Substitutions in a minibinder against a CRM domain-containing protein

The binder covered a surface of strands and glycine-containing loops, bordered by helices and dotted with basic side chains, on a CRM domain-containing protein from Gammaproteobacteria. Nothing was measured, and every structure and change in binding was a model's prediction.

Target sequence: MALEDRQKRALKAQAHALKPVVIIGHKGLHPNLIDEIRSALDHHELIKVKVPGGKDTMMQMIEEILTATGAELIQRIGGIATIYLQNPKRNRADQT

Starting 86-residue minibinder: GAEEAADIFVDIIAQHFDPDYMDKGNFDPDDFLELVDLLYEYLKVKYPGLTKSELLRGSKRRLRRDRRYSRRNIRLMIRLLEKKFQ

The two are predicted to dock like this:
Amino acid sequence: MALEDRQKRALKAQAHALKPVVIIGHKGLHPNLIDEIRSALDHHELIKVKVPGGKDTMMQMIEEILTATGAELIQRIGGIATIYLQNPKRNRADQT
Amino acid sequence: GAEEAADIFVDIIAQHFDPDYMDKGNFDPDDFLELVDLLYEYLKVKYPGLTKSELLRGSKRRLRRDRRYSRRNIRLMIRLLEKKFQ
Repeated sequence: MALEDRQKRALKAQAHALKPVVIIGHKGLHPNLIDEIRSALDHHELIKVKVPGGKDTMMQMIEEILTATGAELIQRIGGIATIYLQNPKRNRADQT
Repeated sequence: GAEEAADIFVDIIAQHFDPDYMDKGNFDPDDFLELVDLLYEYLKVKYPGLTKSELLRGSKRRLRRDRRYSRRNIRLMIRLLEKKFQ
């Protein structure tokens, strides 16, 4: 289910201080990298991914990531995509 | 303080608009200015005494020293920052 606007704004605010946890290199989006992204989402829920290439290639790669992981795109600024996937096992603080 | 805030500001900008990204002709001024707005709001909370003047001055100093970027790209980023923080 899509995040509410308040939730997205809070996630955007959290994201700016984060450093990229996954950097997609010359080899592109291979299966091991998808597993790495899944693991990072499972642990952190909100992550930055550095995505190479021009805008069209970048957006295509982002779409592949979202489809493979079930994550939601919070924002893309420059070469960084911020993505989110809630992990029900984590004990999150009240969102309001 | 102000120098620390400028370091963080430029470091995050460099994550999003790294030299390779900019060299590929992807640069969108509105995309850049959106990040600048978001970072200023973040840094104001973390450094309550921070002024736009202080951030601009420190950021220009840091950007001018970054040899990974072409001189053209440095001038472009500084021009946009000056326009935003006037």

Each variant was made from, and compared with, the best design up to that point, called the working design.

Asp31Leu replaced an aspartate in binder helix 3 that formed a salt bridge with target Arg76, lay against Ile77 and hydrogen-bonded to the Gly78 backbone. Binding was predicted to be looser than at the start. Leucine only grazed Arg76 and Ile77, and the missing carboxylate probably explained the loss.

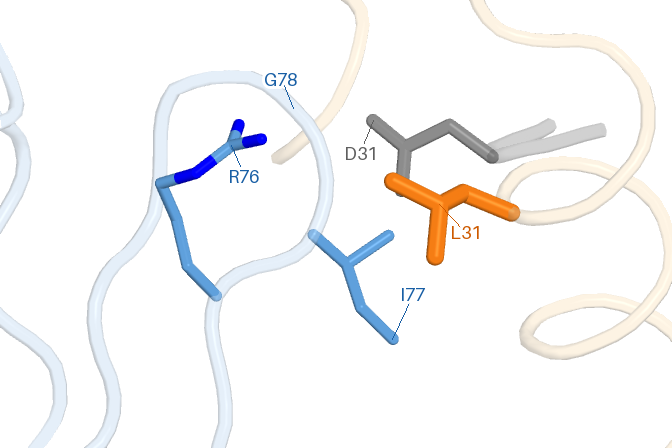
Asp31Leu, with the old side chain gray, the new one orange, and target Arg76, Ile77 and Gly78 blue. Here and below, any dashes link polar atoms that lie close in one sampled model; the discussion ignores those that don't recur across predictions.

Asp31Glu lengthened the same acidic side chain by one carbon. Its predicted effect on binding was positive, and it entered the working design. Glutamate gave up target Ile77 but kept both polar contacts, perhaps reaching them more comfortably.

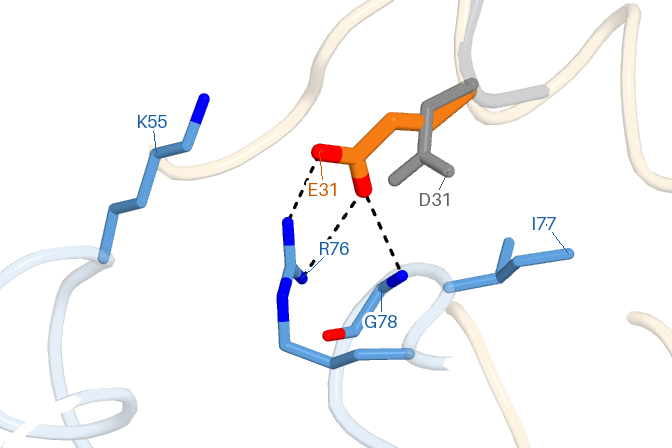
Asp31Glu near target Lys55, Arg76, Ile77 and Gly78.

Tyr21Phe removed the hydroxyl from a helix 2 ring resting on target Met58, Gly78 and Gly79. The variant was predicted to match the working design and was not kept. Phenylalanine preserved these contacts, suggesting that the hydroxyl added little.

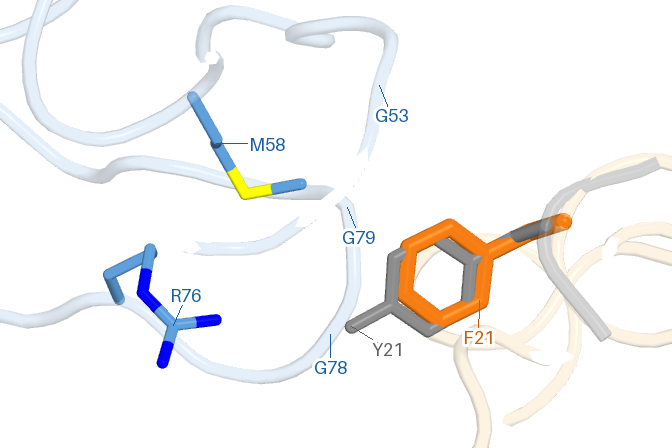
Tyr21Phe beside target Met58, Gly78 and Gly79.

Tyr21Phe/Asn26Tyr repeated that substitution and also replaced a loop asparagine hydrogen-bonded to the target Gly53 backbone. Modelled binding was tighter, and both were carried forward. Tyr26 lay against target Gly53 and Gly54, Phe21 left target Met58, and binder Asp28 gained a salt bridge to target Lys55. Since Tyr21Phe alone had been neutral, the gain here may have come from the new ring covering exposed backbone, or from the combination.

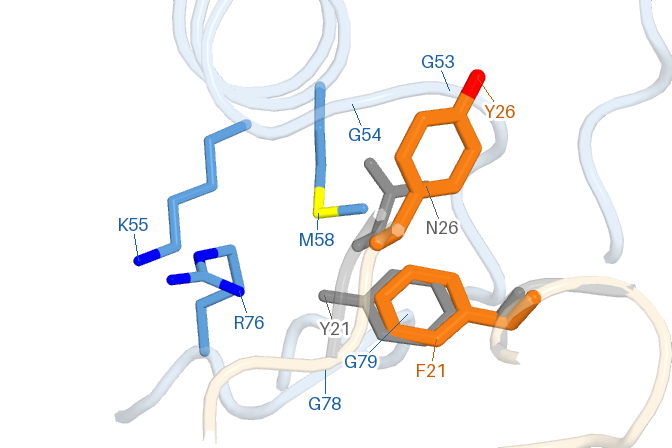
Tyr21Phe/Asn26Tyr with target Gly53, Gly54, Lys55, Gly78 and Gly79.

Leu38Tyr enlarged a helix 3 residue that just brushed target His16, Gln75 and Ile77. The computed effect on binding was negative. Tyrosine leaned on target His16, but binder Asp28 lost its salt bridge, possibly because the bulky ring shifted the binder.

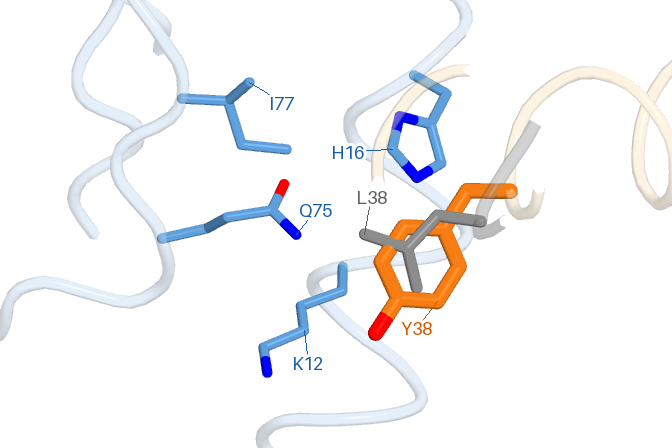
Leu38Tyr facing target Lys12, His16, Gln75 and Ile77.

Glu34Ile changed a helix 3 glutamate that rested on target Ile77. This binder was predicted to underperform the working design by a wide margin. Isoleucine scarcely reached target Gln75 and Ile77, and despite gains elsewhere, binder Ile12, Tyr26 and Asp28 lost contacts. A shorter, branched side chain may have been unable to reproduce glutamate's fit.

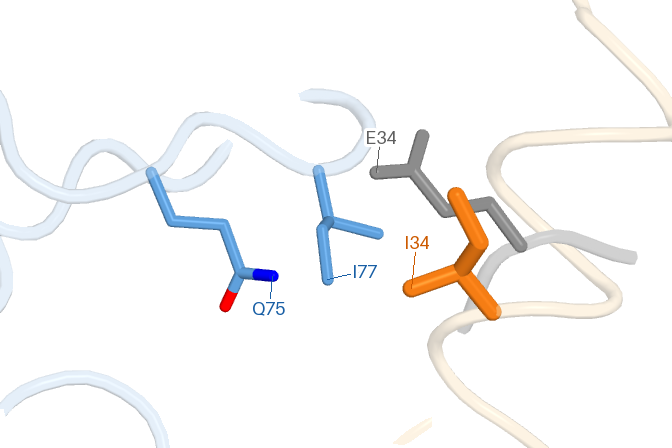
Glu34Ile beside target Gln75 and Ile77.

Phe17Asp/Tyr42Gln replaced a loop ring lying on target Ile77 and Gly78 and a helix 3 ring lying on target His16. Predicted binding was far looser. The binder could not be placed reliably, leaving its new contacts unknown. Lost aromatic packing was a plausible cause, but neither substitution could be singled out.

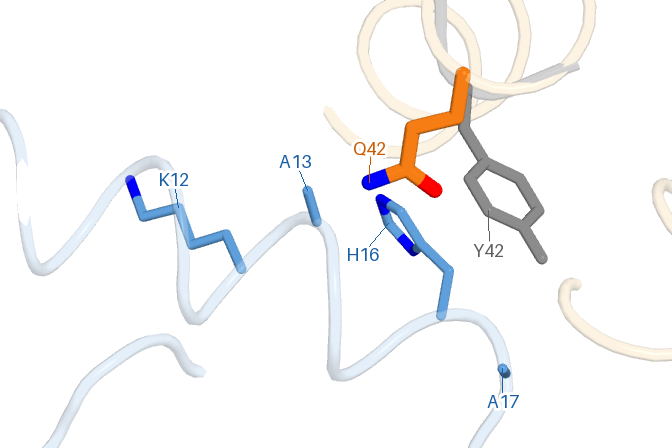
Tyr42Gln, with the variant overlaid on the earlier pose, near target Lys12, Ala13, His16 and Ala17.

Glu31Asp shortened the glutamate that by now paired with both Lys55 and Arg76 of the target and bonded to the Gly78 backbone. The reversion had a negative effect on modelled binding. Aspartate kept Arg76 and Gly78 and touched Ile77 but missed Lys55, while binder Glu34 came off target Ile77. Reach again seemed to matter.

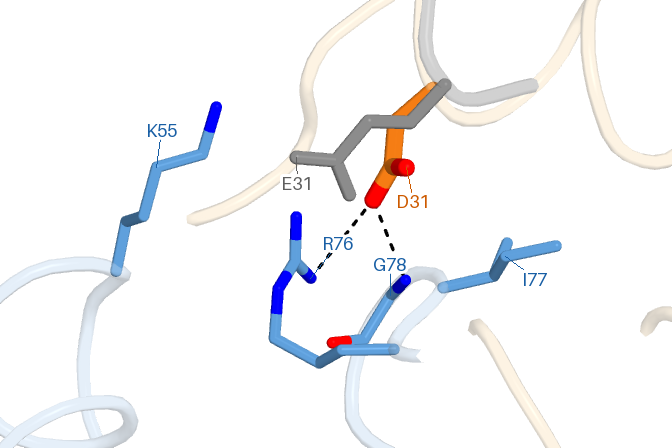
Glu31Asp near target Lys55, Arg76, Ile77 and Gly78.

Leu38Asp put a short acid in place of the leucine skimming target His16, Gln75 and Ile77. The variant was predicted to outbind the working design and replaced it. Aspartate hydrogen-bonded to target Gln75, and binder Gln15 regained a backbone hydrogen bond with target Lys50. A defined polar contact probably suited this site better than loose hydrophobic contact.

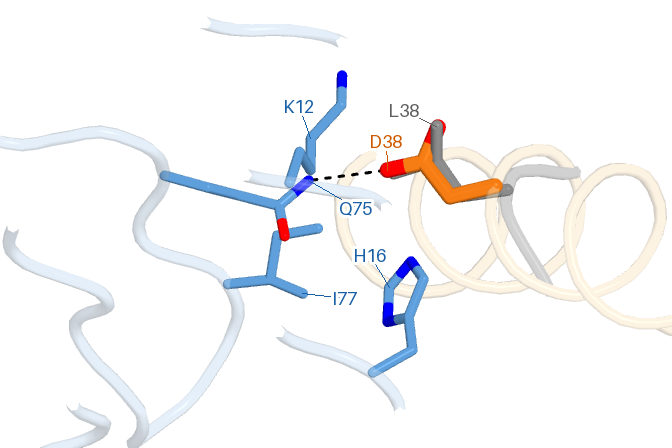
Leu38Asp facing target Lys12, His16, Gln75 and Ile77.

Phe17Asp/Asp18Ser altered neighbouring loop residues, the first covering target Ile77 and Gly78 and the second forming a salt bridge with target Lys50. Binding was computed to be much looser. The binder sat differently, with Asp17 only grazing target Lys50 and Ser18 finding no steady partner. The original pair may have anchored the pose, although their contributions were not separated.

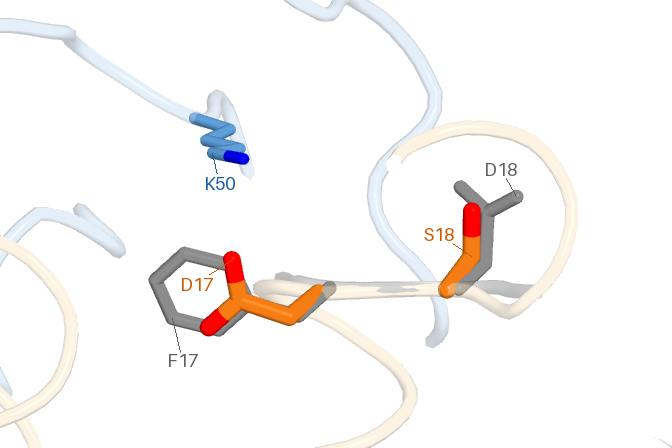
Phe17Asp/Asp18Ser near target Lys50, with the old binder overlaid on the new pose.

His16Phe replaced the binder's helix 1 histidine, which packed against target Ile77 and Ile80, hydrogen-bonded to the Ile77 backbone and made a backbone-to-backbone bond with Gly79. The predicted effect on binding was strongly negative. Phenylalanine kept the packing and the Gly79 bond but lost the bond to Ile77, and binder Gln15 shed several contacts. The site apparently needed a ring able to hydrogen-bond.

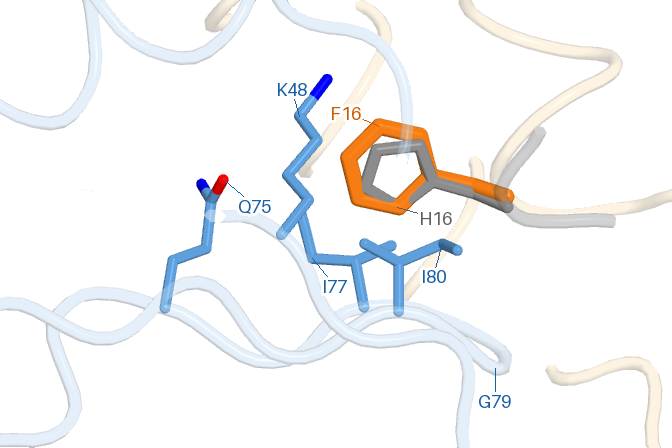
Binder His16Phe among target Lys48, Ile77, Gly79 and Ile80.

Asp38Glu extended the acid bonded to target Gln75. The variant was expected to bind far less well than the working design. No reliable pose emerged, so contacts could not explain the result. The extra carbon that had helped at binder position 31 may have overshot here.

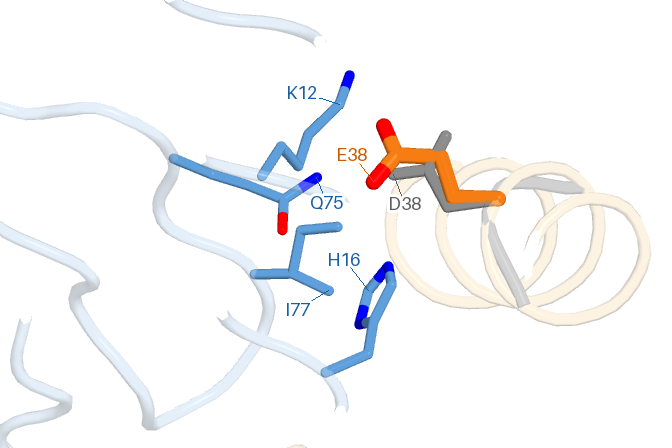
Asp38Glu, overlaid on the earlier pose, near target Lys12, His16, Gln75 and Ile77.

Tyr26Asn removed the loop ring covering target Gly53 and Gly54. Predicted binding was on par with the working design, which kept tyrosine. Asparagine made only glancing contact with the glycines, so the ring seemed dispensable by this stage, and its packing was an uncertain explanation for the earlier gain.

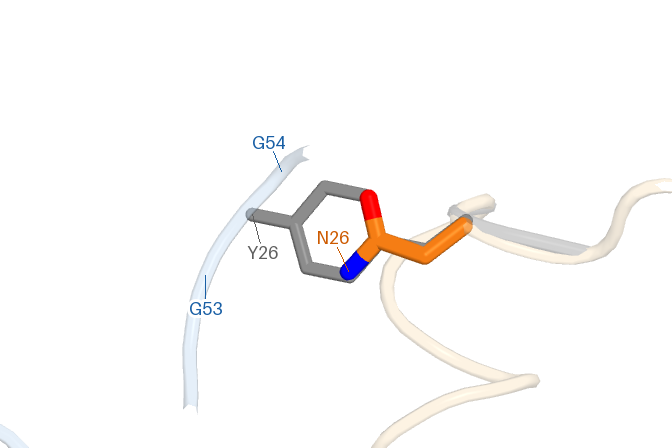
Tyr26Asn beside target Gly53 and Gly54.

Tyr26Phe took only the hydroxyl from that ring. The modelled effect on binding was neutral, and tyrosine again stayed. Phenylalanine covered the same target glycines, implying little role for the hydroxyl.

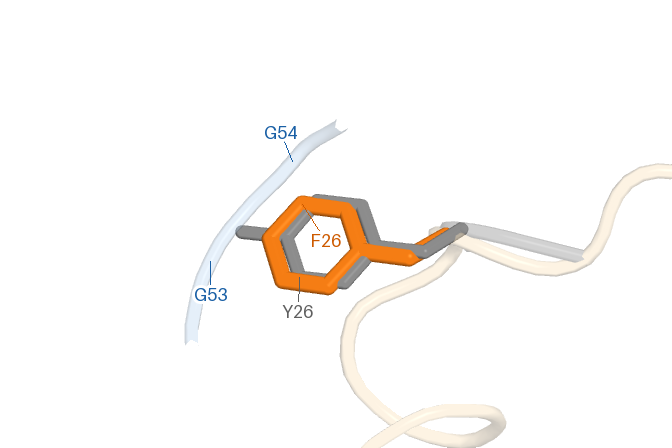
Tyr26Phe beside target Gly53 and Gly54.

Gln15Tyr/Tyr26Thr changed the same ring along with a helix 1 glutamine. That glutamine touched target Pro20 and Ile80, hydrogen-bonded to Lys48 and the Leu18 backbone, and made a backbone hydrogen bond with Lys50. This binder was predicted to fall far short of the working design. Tyr15 lay on target Lys19, Pro20 and Ile80 without the Leu18 and Lys48 bonds, and Thr26 had no stable contact. Some contacts formed elsewhere, but the salt bridges to target Lys55 disappeared. The lost polar contacts probably mattered, though neither substitution was tested alone.

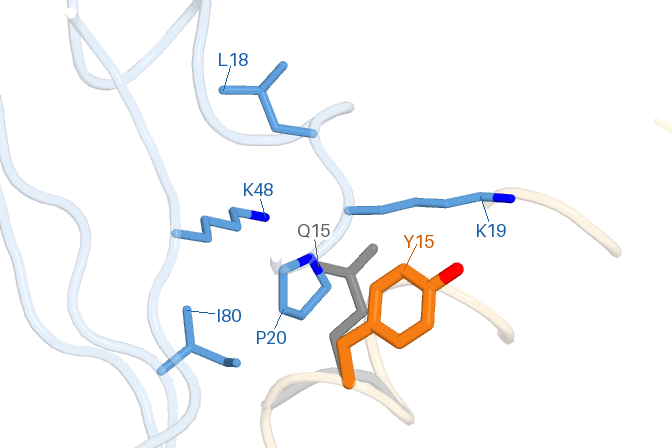
Gln15Tyr among target Leu18, Lys19, Pro20, Lys48 and Ile80.

Leu39His/Tyr42Leu exchanged two helix 3 residues resting on target His16. Computed binding was far looser. Both replacements still touched that histidine, so their own contacts did not explain the drop. Binder Ile12 and Gln15 lost contacts while Glu34 and Asp38 gained some, suggesting a shift at the expense of helix 1.

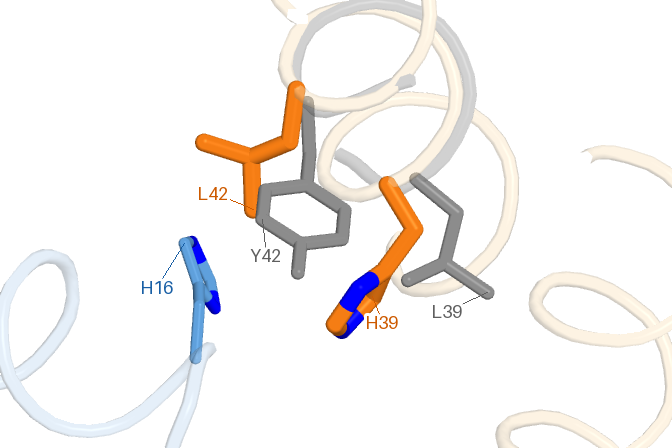
Leu39His/Tyr42Leu at target His16, with the old binder overlaid on the new pose.

Gln15Met replaced the glutamine bonded to target Leu18, Lys48 and Lys50 with a nonpolar side chain of similar size. Its effect on predicted binding was strongly negative. Methionine touched target Lys19, Pro20 and Ile80 but made none of those hydrogen bonds, and binder His16 and Tyr26 lost packing. Hydrophobic contact apparently could not stand in for the amide.

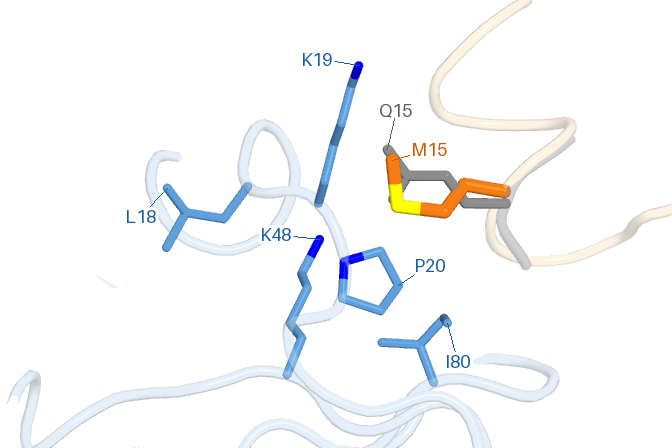
Gln15Met among target Leu18, Lys19, Pro20, Lys48 and Ile80.

The best design overall carried Tyr21Phe/Asn26Tyr/Asp31Glu/Leu38Asp. It was predicted to bind far better than the starting design, with a confidently modelled interface.

Final sequence: GAEEAADIFVDIIAQHFDPDFMDKGYFDPDEFLELVDDLYEYLKVKYPGLTKSELLRGSKRRLRRDRRYSRRNIRLMIRLLEKKFQ

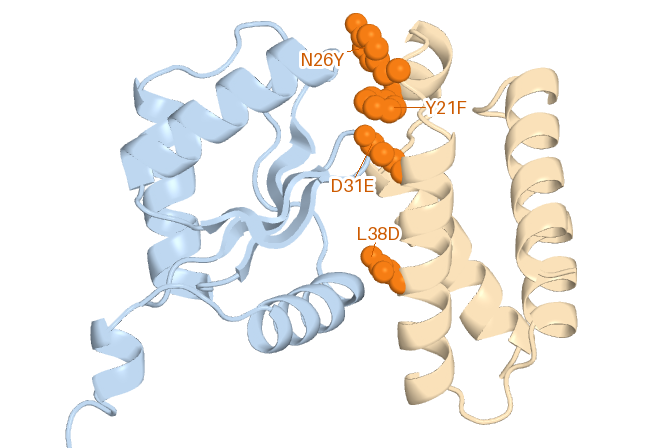
The final complex, with the target pale blue, the binder pale orange and side chains that differ from the start as orange spheres.

The predictions favored a binder that surrounded target Ile77 through Ile80 with packing and well-placed polar groups. Binder positions 15 and 16 called for glutamine and histidine, whose hydrogen bonds nonpolar replacements could not supply. Acids needed the appropriate length: glutamate at 31 for target Lys55 and Arg76, but aspartate at 38 for target Gln75. Glutamate was also preferred to isoleucine at 34. Binder Phe17, Asp18, Leu39 and Tyr42 appeared worth keeping, although they were changed only in pairs. Position 21 accepted tyrosine or phenylalanine, and position 26 took either ring or, in the final background, asparagine. The predictions argued against trading polar interface residues for hydrophobic ones, placing longer side chains at 38, and stripping the loop at 17 and 18 of its packing and salt bridge.